Mutating a minibinder against TusB

A tyrosine, able to offer both an aromatic face and a hydrogen bond, marks the binding site on the sulfurtransferase complex subunit TusB from Nitrospirota. Its helix also carries a lysine and a run of hydrophobic side chains.

Target sequence: MKRILHILKRKDDAGAVEVIRAQAESNEVTVLLIQEAVDLELQGMKAKVVALAEDAKNQKAFHPQIGYKEMLDYILDSETVVTW

Starting binder, 94 residues: SKKMSKKEIAKKLLDAVKEYKDAVKNGDDDKESALSDLKSAFKEFKNHSNYAIADILYRFFESIIEDGDSKSAEELISDLDDLERMMEYILENQ

Backbone model:
């Protein structure tokens, strides 16, 4: 079991979502949504999903929002960081 | 020669972060020159280092600069410490 951070930039990257979902079944996965992906609603996933507040500027955010400092903490605490 | 490696670019950026942090701590006139050097090193890191998290670190740096006039020196030093730790992480793990 590894602590894995996935950073997702695009809302239409279904391949990335399927990889993340599969890894979340056997690893401790966090998903950071940035840029266009902040509006993405990820349901049915065994992962902690957060969005970068700087990019999530409306009241329809589906996931908790974090600042840059907390994002850096996730990066530093992860054994693997994957960017899509 | 010519093109710096991704690690050389990252090391140059780390050194620039340390120099600017020191200038802020000392409260001296070298601050503006050190910041200019840091901006230049960060643009090179963002554009040419090919590290996966370069863009997101650059965005963090931009947010630090945008807020710089409204921050205390202690807050700025804390942000620069965070950048320094992240650059050390990159150099050690990438």

Every structure and every effect on binding here comes from computational prediction, and none is measured.

On binder helix 3, Ile56 lies against target Ile34 and Met71, while Arg59, Phe60 and Ser63 surround that tyrosine, target Tyr68. Binder helix 4 meets target Lys69, Leu72, Ile75 and Leu76. Each trial is compared with the reference, the best design so far.

Trial 1 is D55N/D79R. Binder Asp55 grazes target Lys9, and binder Asp79 forms a salt bridge with target Lys69. Predicted affinity falls sharply, and no reliable pose emerges. Arginine may repel Lys69, though neither mutation is tested alone.

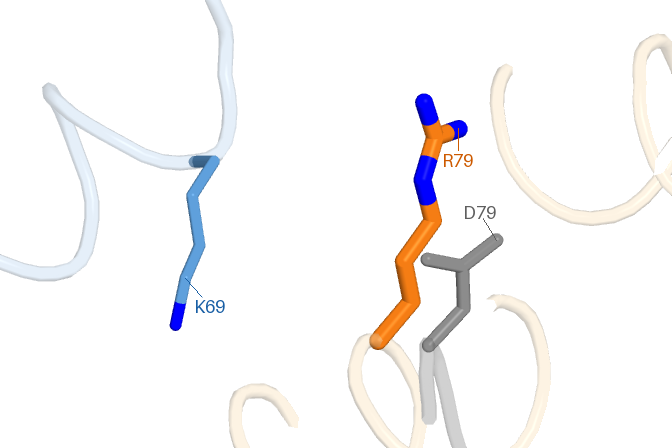
D79R beside target Lys69, with the old side chain gray, the new one orange and target residues blue. Dashes in these pictures mark polar contacts in a single prediction; a bond that most other predictions lack is treated as absent in the text.

Trial 2, F60R/D82R/Y89W, replaces binder Phe60, on target Tyr68 and Leu72; Asp82, paired with target Lys69; and Tyr89, on target Leu76. The set is predicted to be very harmful. The binder has no dependable placement, plausibly because one arginine meets a nonpolar surface and the other a like charge.

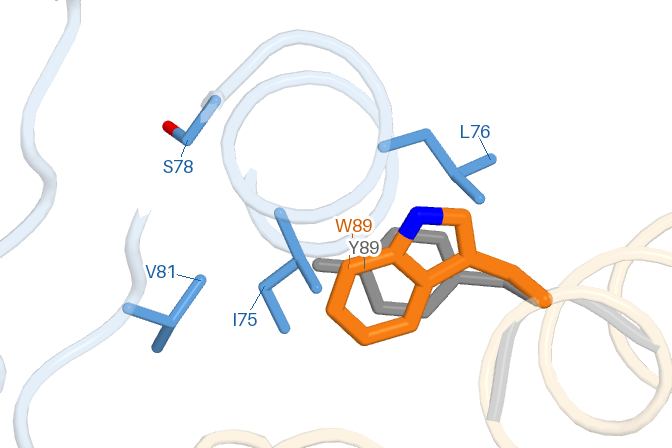
Y89W, overlaid on the earlier pose, near target Ile75, Leu76 and Val81.

Trial 3 is I53F/R59E. Binder Ile53 brushes target Ile7, Ile75, Val81 and Thr83, while binder Arg59 pairs with target Asp55 and hydrogen bonds to target Tyr68. The change is predicted to weaken binding. The phenylalanine rests on target Ile75 and Val81. The glutamate hydrogen bonds to target Gln35 but sits near target Asp55, probably turning attraction into repulsion.

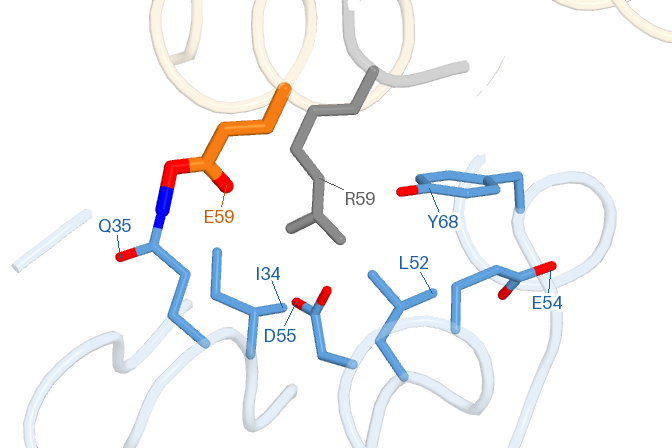
R59E among target Gln35, Glu54, Asp55 and Tyr68.

Trial 4, A52D/I56L, alters binder Ala52, which just reaches target Thr83, and Ile56, seated on target Ile34 and Met71. Predicted affinity rises, and this becomes the reference. The aspartate still only skims Thr83, whereas the leucine keeps both partners and adds target Ile7. Its different branching may suit this hydrophobic patch, but the credit cannot be divided.

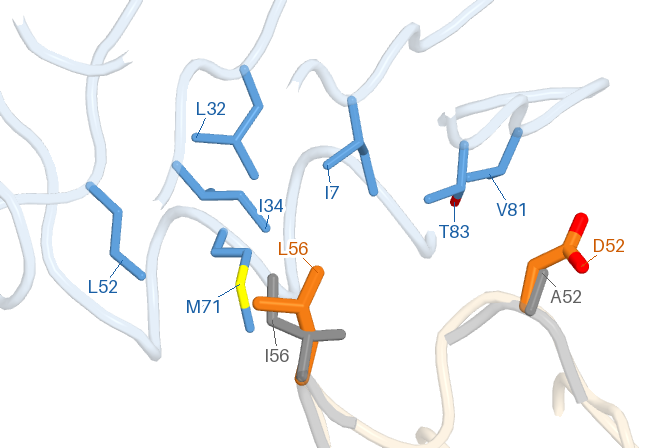
I56L and A52D with target Ile7, Ile34, Met71 and Thr83.

Trial 5, L56H/L57F, changes that leucine and binder Leu57, which lightly touches target Leu72. The pair is predicted to impair binding severely. No trustworthy pose results, perhaps because a polar histidine suits the patch poorly or the phenylalanine crowds its neighbors.

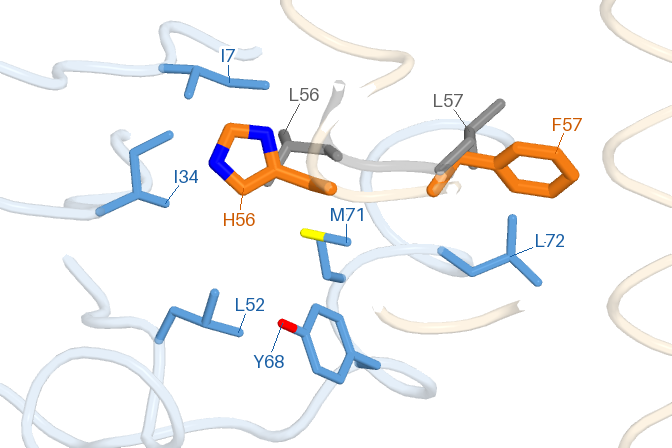
L56H and L57F near target Ile7, Ile34, Met71 and Leu72.

Trial 6 is A10G/M86F. Binder Ala10, in helix 1, has no lasting target contact; Met86 lies on target Leu72, Ile75 and Leu76. The pair is predicted to be helpful and is carried forward. The new ring covers target Met71, Leu72 and Ile75, possibly filling that surface better than a flexible methionine. Elsewhere, binder Asp52 gains a salt bridge to target Lys9, and binder Phe60 leaves target Leu72.

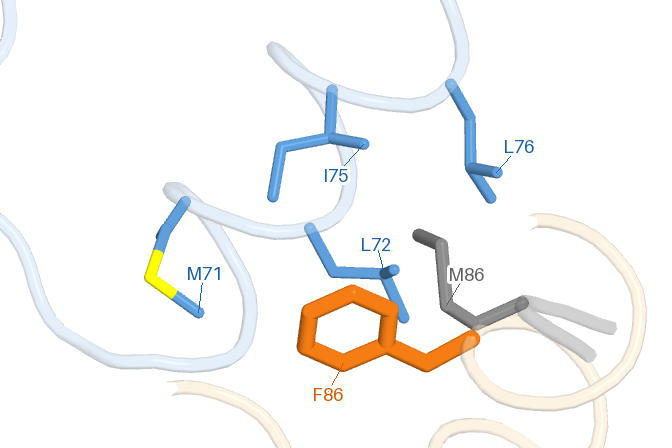
M86F against target Met71, Leu72, Ile75 and Leu76.

Trial 7, F61H/S63Y, involves binder Phe61, off the interface, and Ser63, against target Tyr68. Predicted affinity falls steeply. The new tyrosine still meets Tyr68, while binder Phe86 loses target Met71. These modest changes hardly explain the drop; losing Phe61 might disturb the binder's own packing.

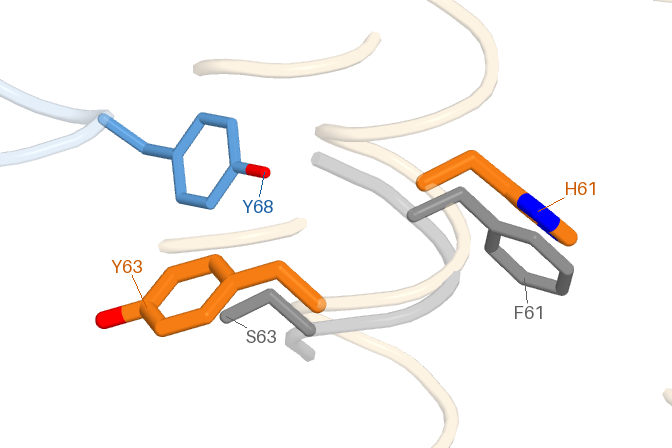
S63Y and F61H with target Tyr68.

Trial 8 is I53M/R59P/F86H. Binder Ile53 now touches target Ile75, Arg59 holds target Asp55 and Tyr68, and Phe86 covers target Met71, Leu72 and Ile75. The set is predicted to weaken binding greatly, leaving no credible pose. Proline may break helix 3, and histidine brings polarity to a greasy surface.

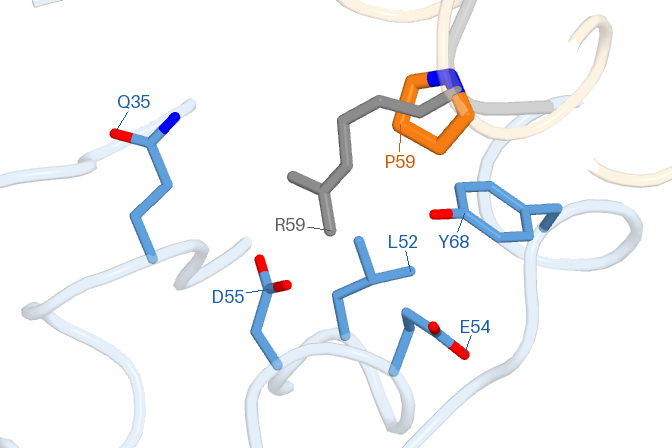
R59P, overlaid on the earlier pose, near target Asp55 and Tyr68.

Trial 9 is S49N/F60W/D79E. Binder Ser49 sits in a loop without a steady partner, Phe60 touches only target Tyr68, and Asp79 pairs with target Lys69. The set is predicted to strengthen binding and becomes the reference. The tryptophan spans target Tyr68, Lys69 and Leu72, while neither other new residue holds a contact. The larger ring is the likeliest contributor, and the salt bridge from position 79 appears dispensable.

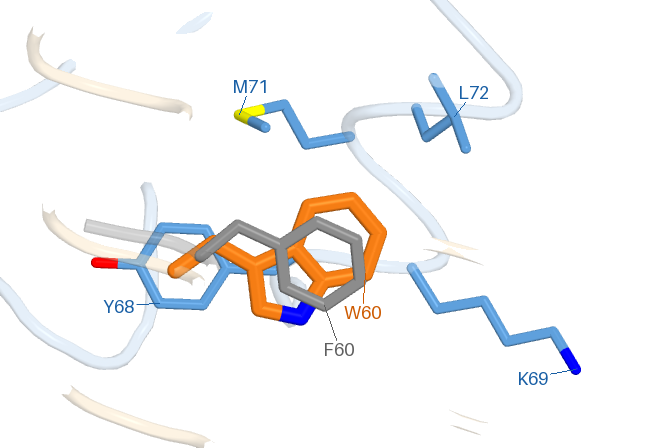
F60W with target Tyr68, Lys69, Met71 and Leu72.

Trial 10, L35K/I65V/D82A, changes binder Leu35 and Ile65, both off the interface, and Asp82, salt bridged to target Lys69. It is predicted to be strongly harmful. The alanine still touches Lys69, and binder Ser78 gains a hydrogen bond to it. The contacts do not settle the cause, which could lie in the binder's fold.

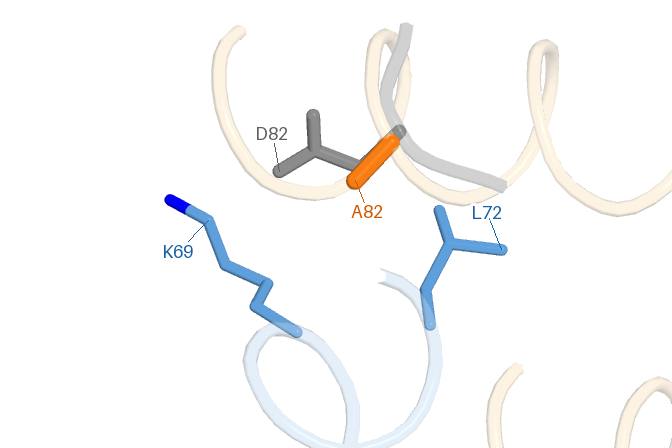
D82A beside target Lys69 and Leu72.

Trial 11 is W60A/R85V. Binder Trp60 stretches across target Tyr68, Lys69 and Leu72, and Arg85 leans on target Leu76. Predicted affinity falls a long way, with no reliable pose. Shortening both side chains presumably removes too much packing surface.

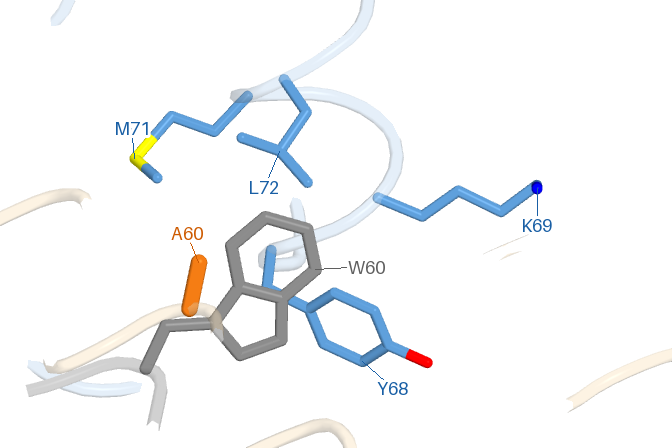
W60A facing target Tyr68, Lys69 and Leu72.

Trial 12 is D55E/R59E. Binder Asp55 grazes target Gln35, and binder Arg59 pairs with the target's own Asp55. The mutations are predicted to impair binding. Binder Glu55 gains a salt bridge to target Lys9, but binder Glu59 again lies near target Asp55. As in trial 3, repulsion seems to outweigh the new contacts.

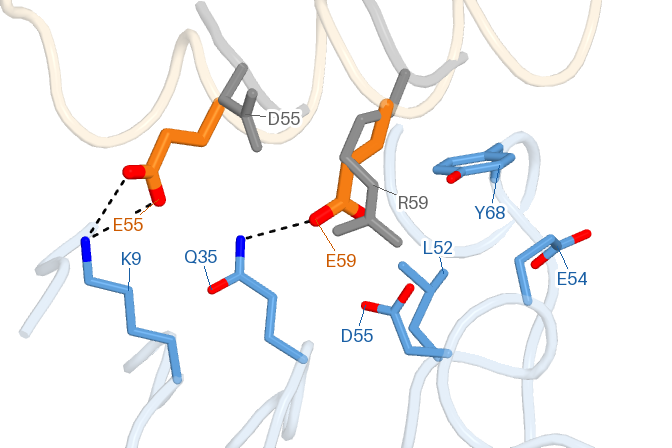
R59E and D55E with target Lys9, Gln35, Asp55 and Tyr68.

Trial 13, R59F/Y89W, replaces the same salt-bridging arginine and binder Tyr89, which rests on target Ile75 and Leu76. It is predicted to weaken binding markedly. The tryptophan adds target Val81, but the phenylalanine scarcely reaches target Gln35 and Tyr68. Salt bridges to target Asp55 and Lys9 both vanish, a likely source of the loss.

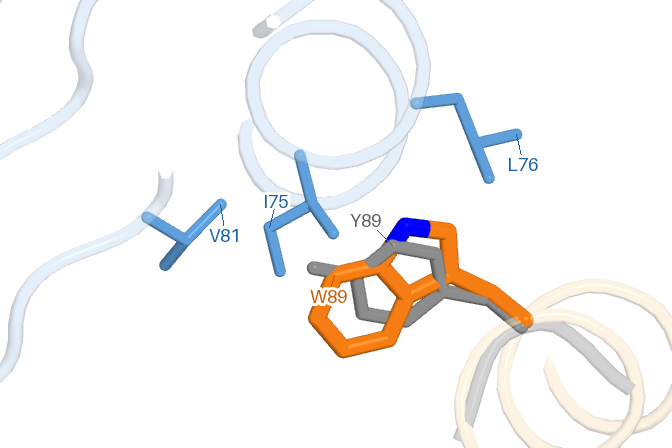
Y89W against target Ile75, Leu76 and Val81.

Trial 14 is Y51F/D82E/F86Y. Binder Tyr51 has no steady target partner, Asp82 pairs with target Lys69, and Phe86 sits on target Met71, Leu72 and Ile75. Predicted affinity falls heavily. The glutamate keeps the salt bridge, but the pose shifts, and binder Tyr86 leaves Met71 and Ile75 while hydrogen bonding to target Asp73. Its hydroxyl may draw the ring out of its hydrophobic seat.

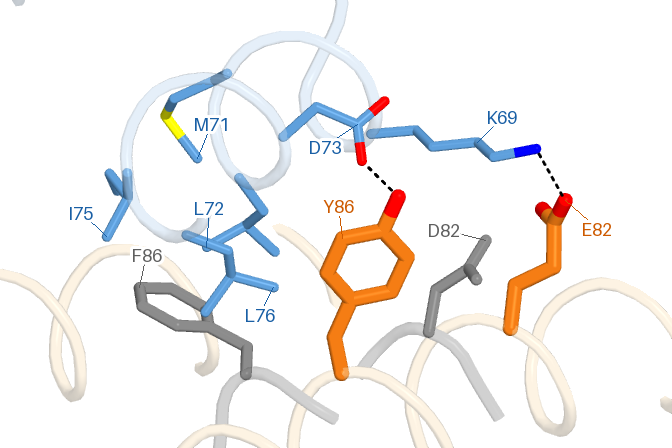
F86Y and D82E among target Lys69, Met71, Leu72, Asp73 and Ile75.

Trial 15 is I53L/G68A/D82A. Binder Ile53 contacts target Thr83, binder Gly68 has no stable target contact, and Asp82 pairs with target Lys69. The set is predicted to improve binding and becomes the reference. The leucine keeps Thr83, and binder Ala82 touches Lys69 without a salt bridge. Contacts do not explain the gain, though all three substitutions generally favor helices. The loss in trial 10 now points toward L35K or I65V.

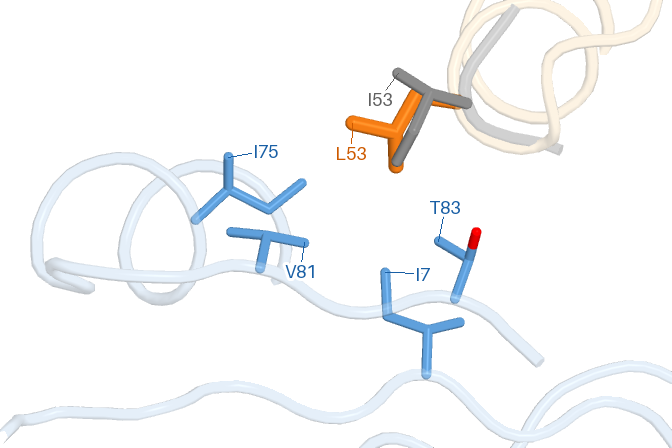
I53L near target Ile7, Ile75, Val81 and Thr83.

Trial 16, K31S/S63Y/I77V, changes binder Lys31 and Ile77, both off the interface, and Ser63, which now only skims target Glu54 and Tyr68. It is predicted to be harmless but no better, so the reference stays. The tyrosine lies against Tyr68, and binder Arg59 adds a salt bridge to target Glu54. S63Y thus looks tolerable, making F61H the likelier problem in trial 7.

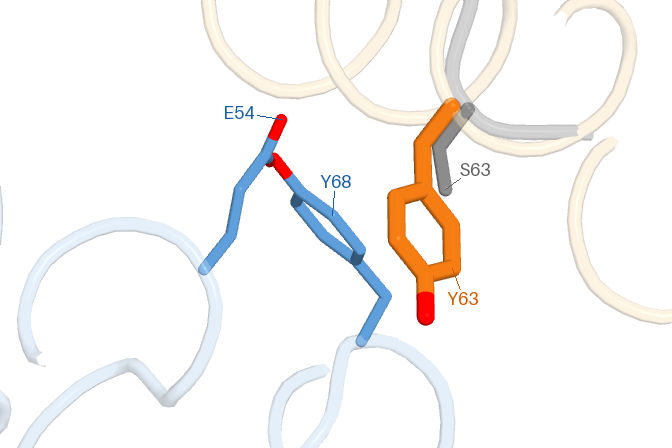
S63Y beside target Glu54 and Tyr68.

Trial 17 is D28E/W60M/S63Y. Binder Asp28 sits in a loop off the interface, Trp60 spans target Tyr68, Lys69 and Leu72, and Ser63 skims target Glu54 and Tyr68. Predicted affinity falls. The tyrosine settles on Glu54 and Tyr68, but the methionine retains only Tyr68, and binder Arg85 loses Leu72. Losing the broad ring is the probable cost.

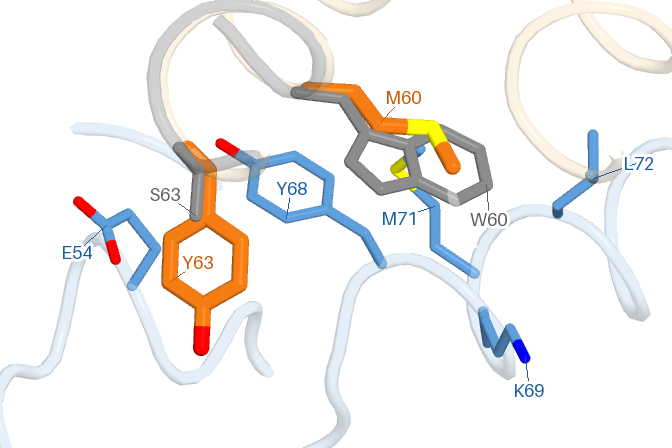
W60M and S63Y with target Glu54, Tyr68, Lys69 and Leu72.

The best design is the reference from trial 15, carrying A10G/S49N/A52D/I53L/I56L/F60W/G68A/D79E/D82A/M86F. It is predicted to bind far better than the start, through a confidently modelled interface.

Final sequence: SKKMSKKEIGKKLLDAVKEYKDAVKNGDDDKESALSDLKSAFKEFKNHNNYDLADLLYRWFESIIEDADSKSAEELISELDALERFMEYILENQ

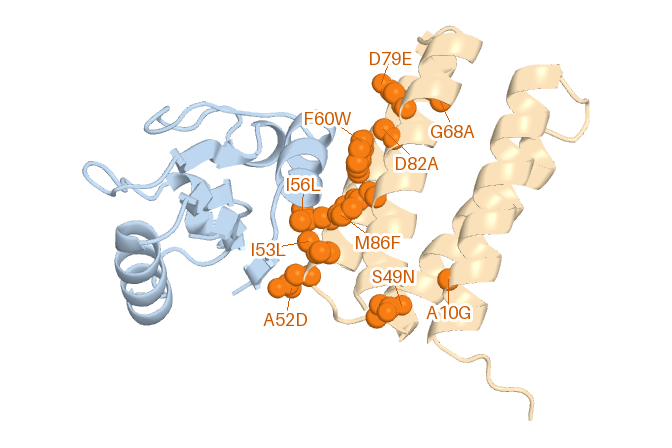
The final complex, with the target pale blue, the binder pale orange and side chains that differ from the start as orange spheres.

Against TusB, the predictions favor a hydrophobic center built from binder helices 3 and 4. It has leucine at 56 on target Ile34 and Met71, tryptophan at 60 across target Tyr68, Lys69 and Leu72, and phenylalanine at 86 on target Met71, Leu72 and Ile75. Binder Arg85 and Tyr89 extend the cover to target Leu76, and binder Leu53 meets target Thr83. At the rim, they favor binder Arg59 opposite target Asp55 and binder Asp52 opposite target Lys9, whereas salt bridges to target Lys69 appear optional.

Because the mutations come in groups, the cautions are inferences. The predictions disfavor giving up the positive charge at binder position 59, aiming arginines at target Lys69, putting polar groups at 56 or 86, shrinking the ring at 60, and placing proline within helix 3. They also favor keeping binder Leu35 and Phe61 hydrophobic, even though neither steadily touches the target.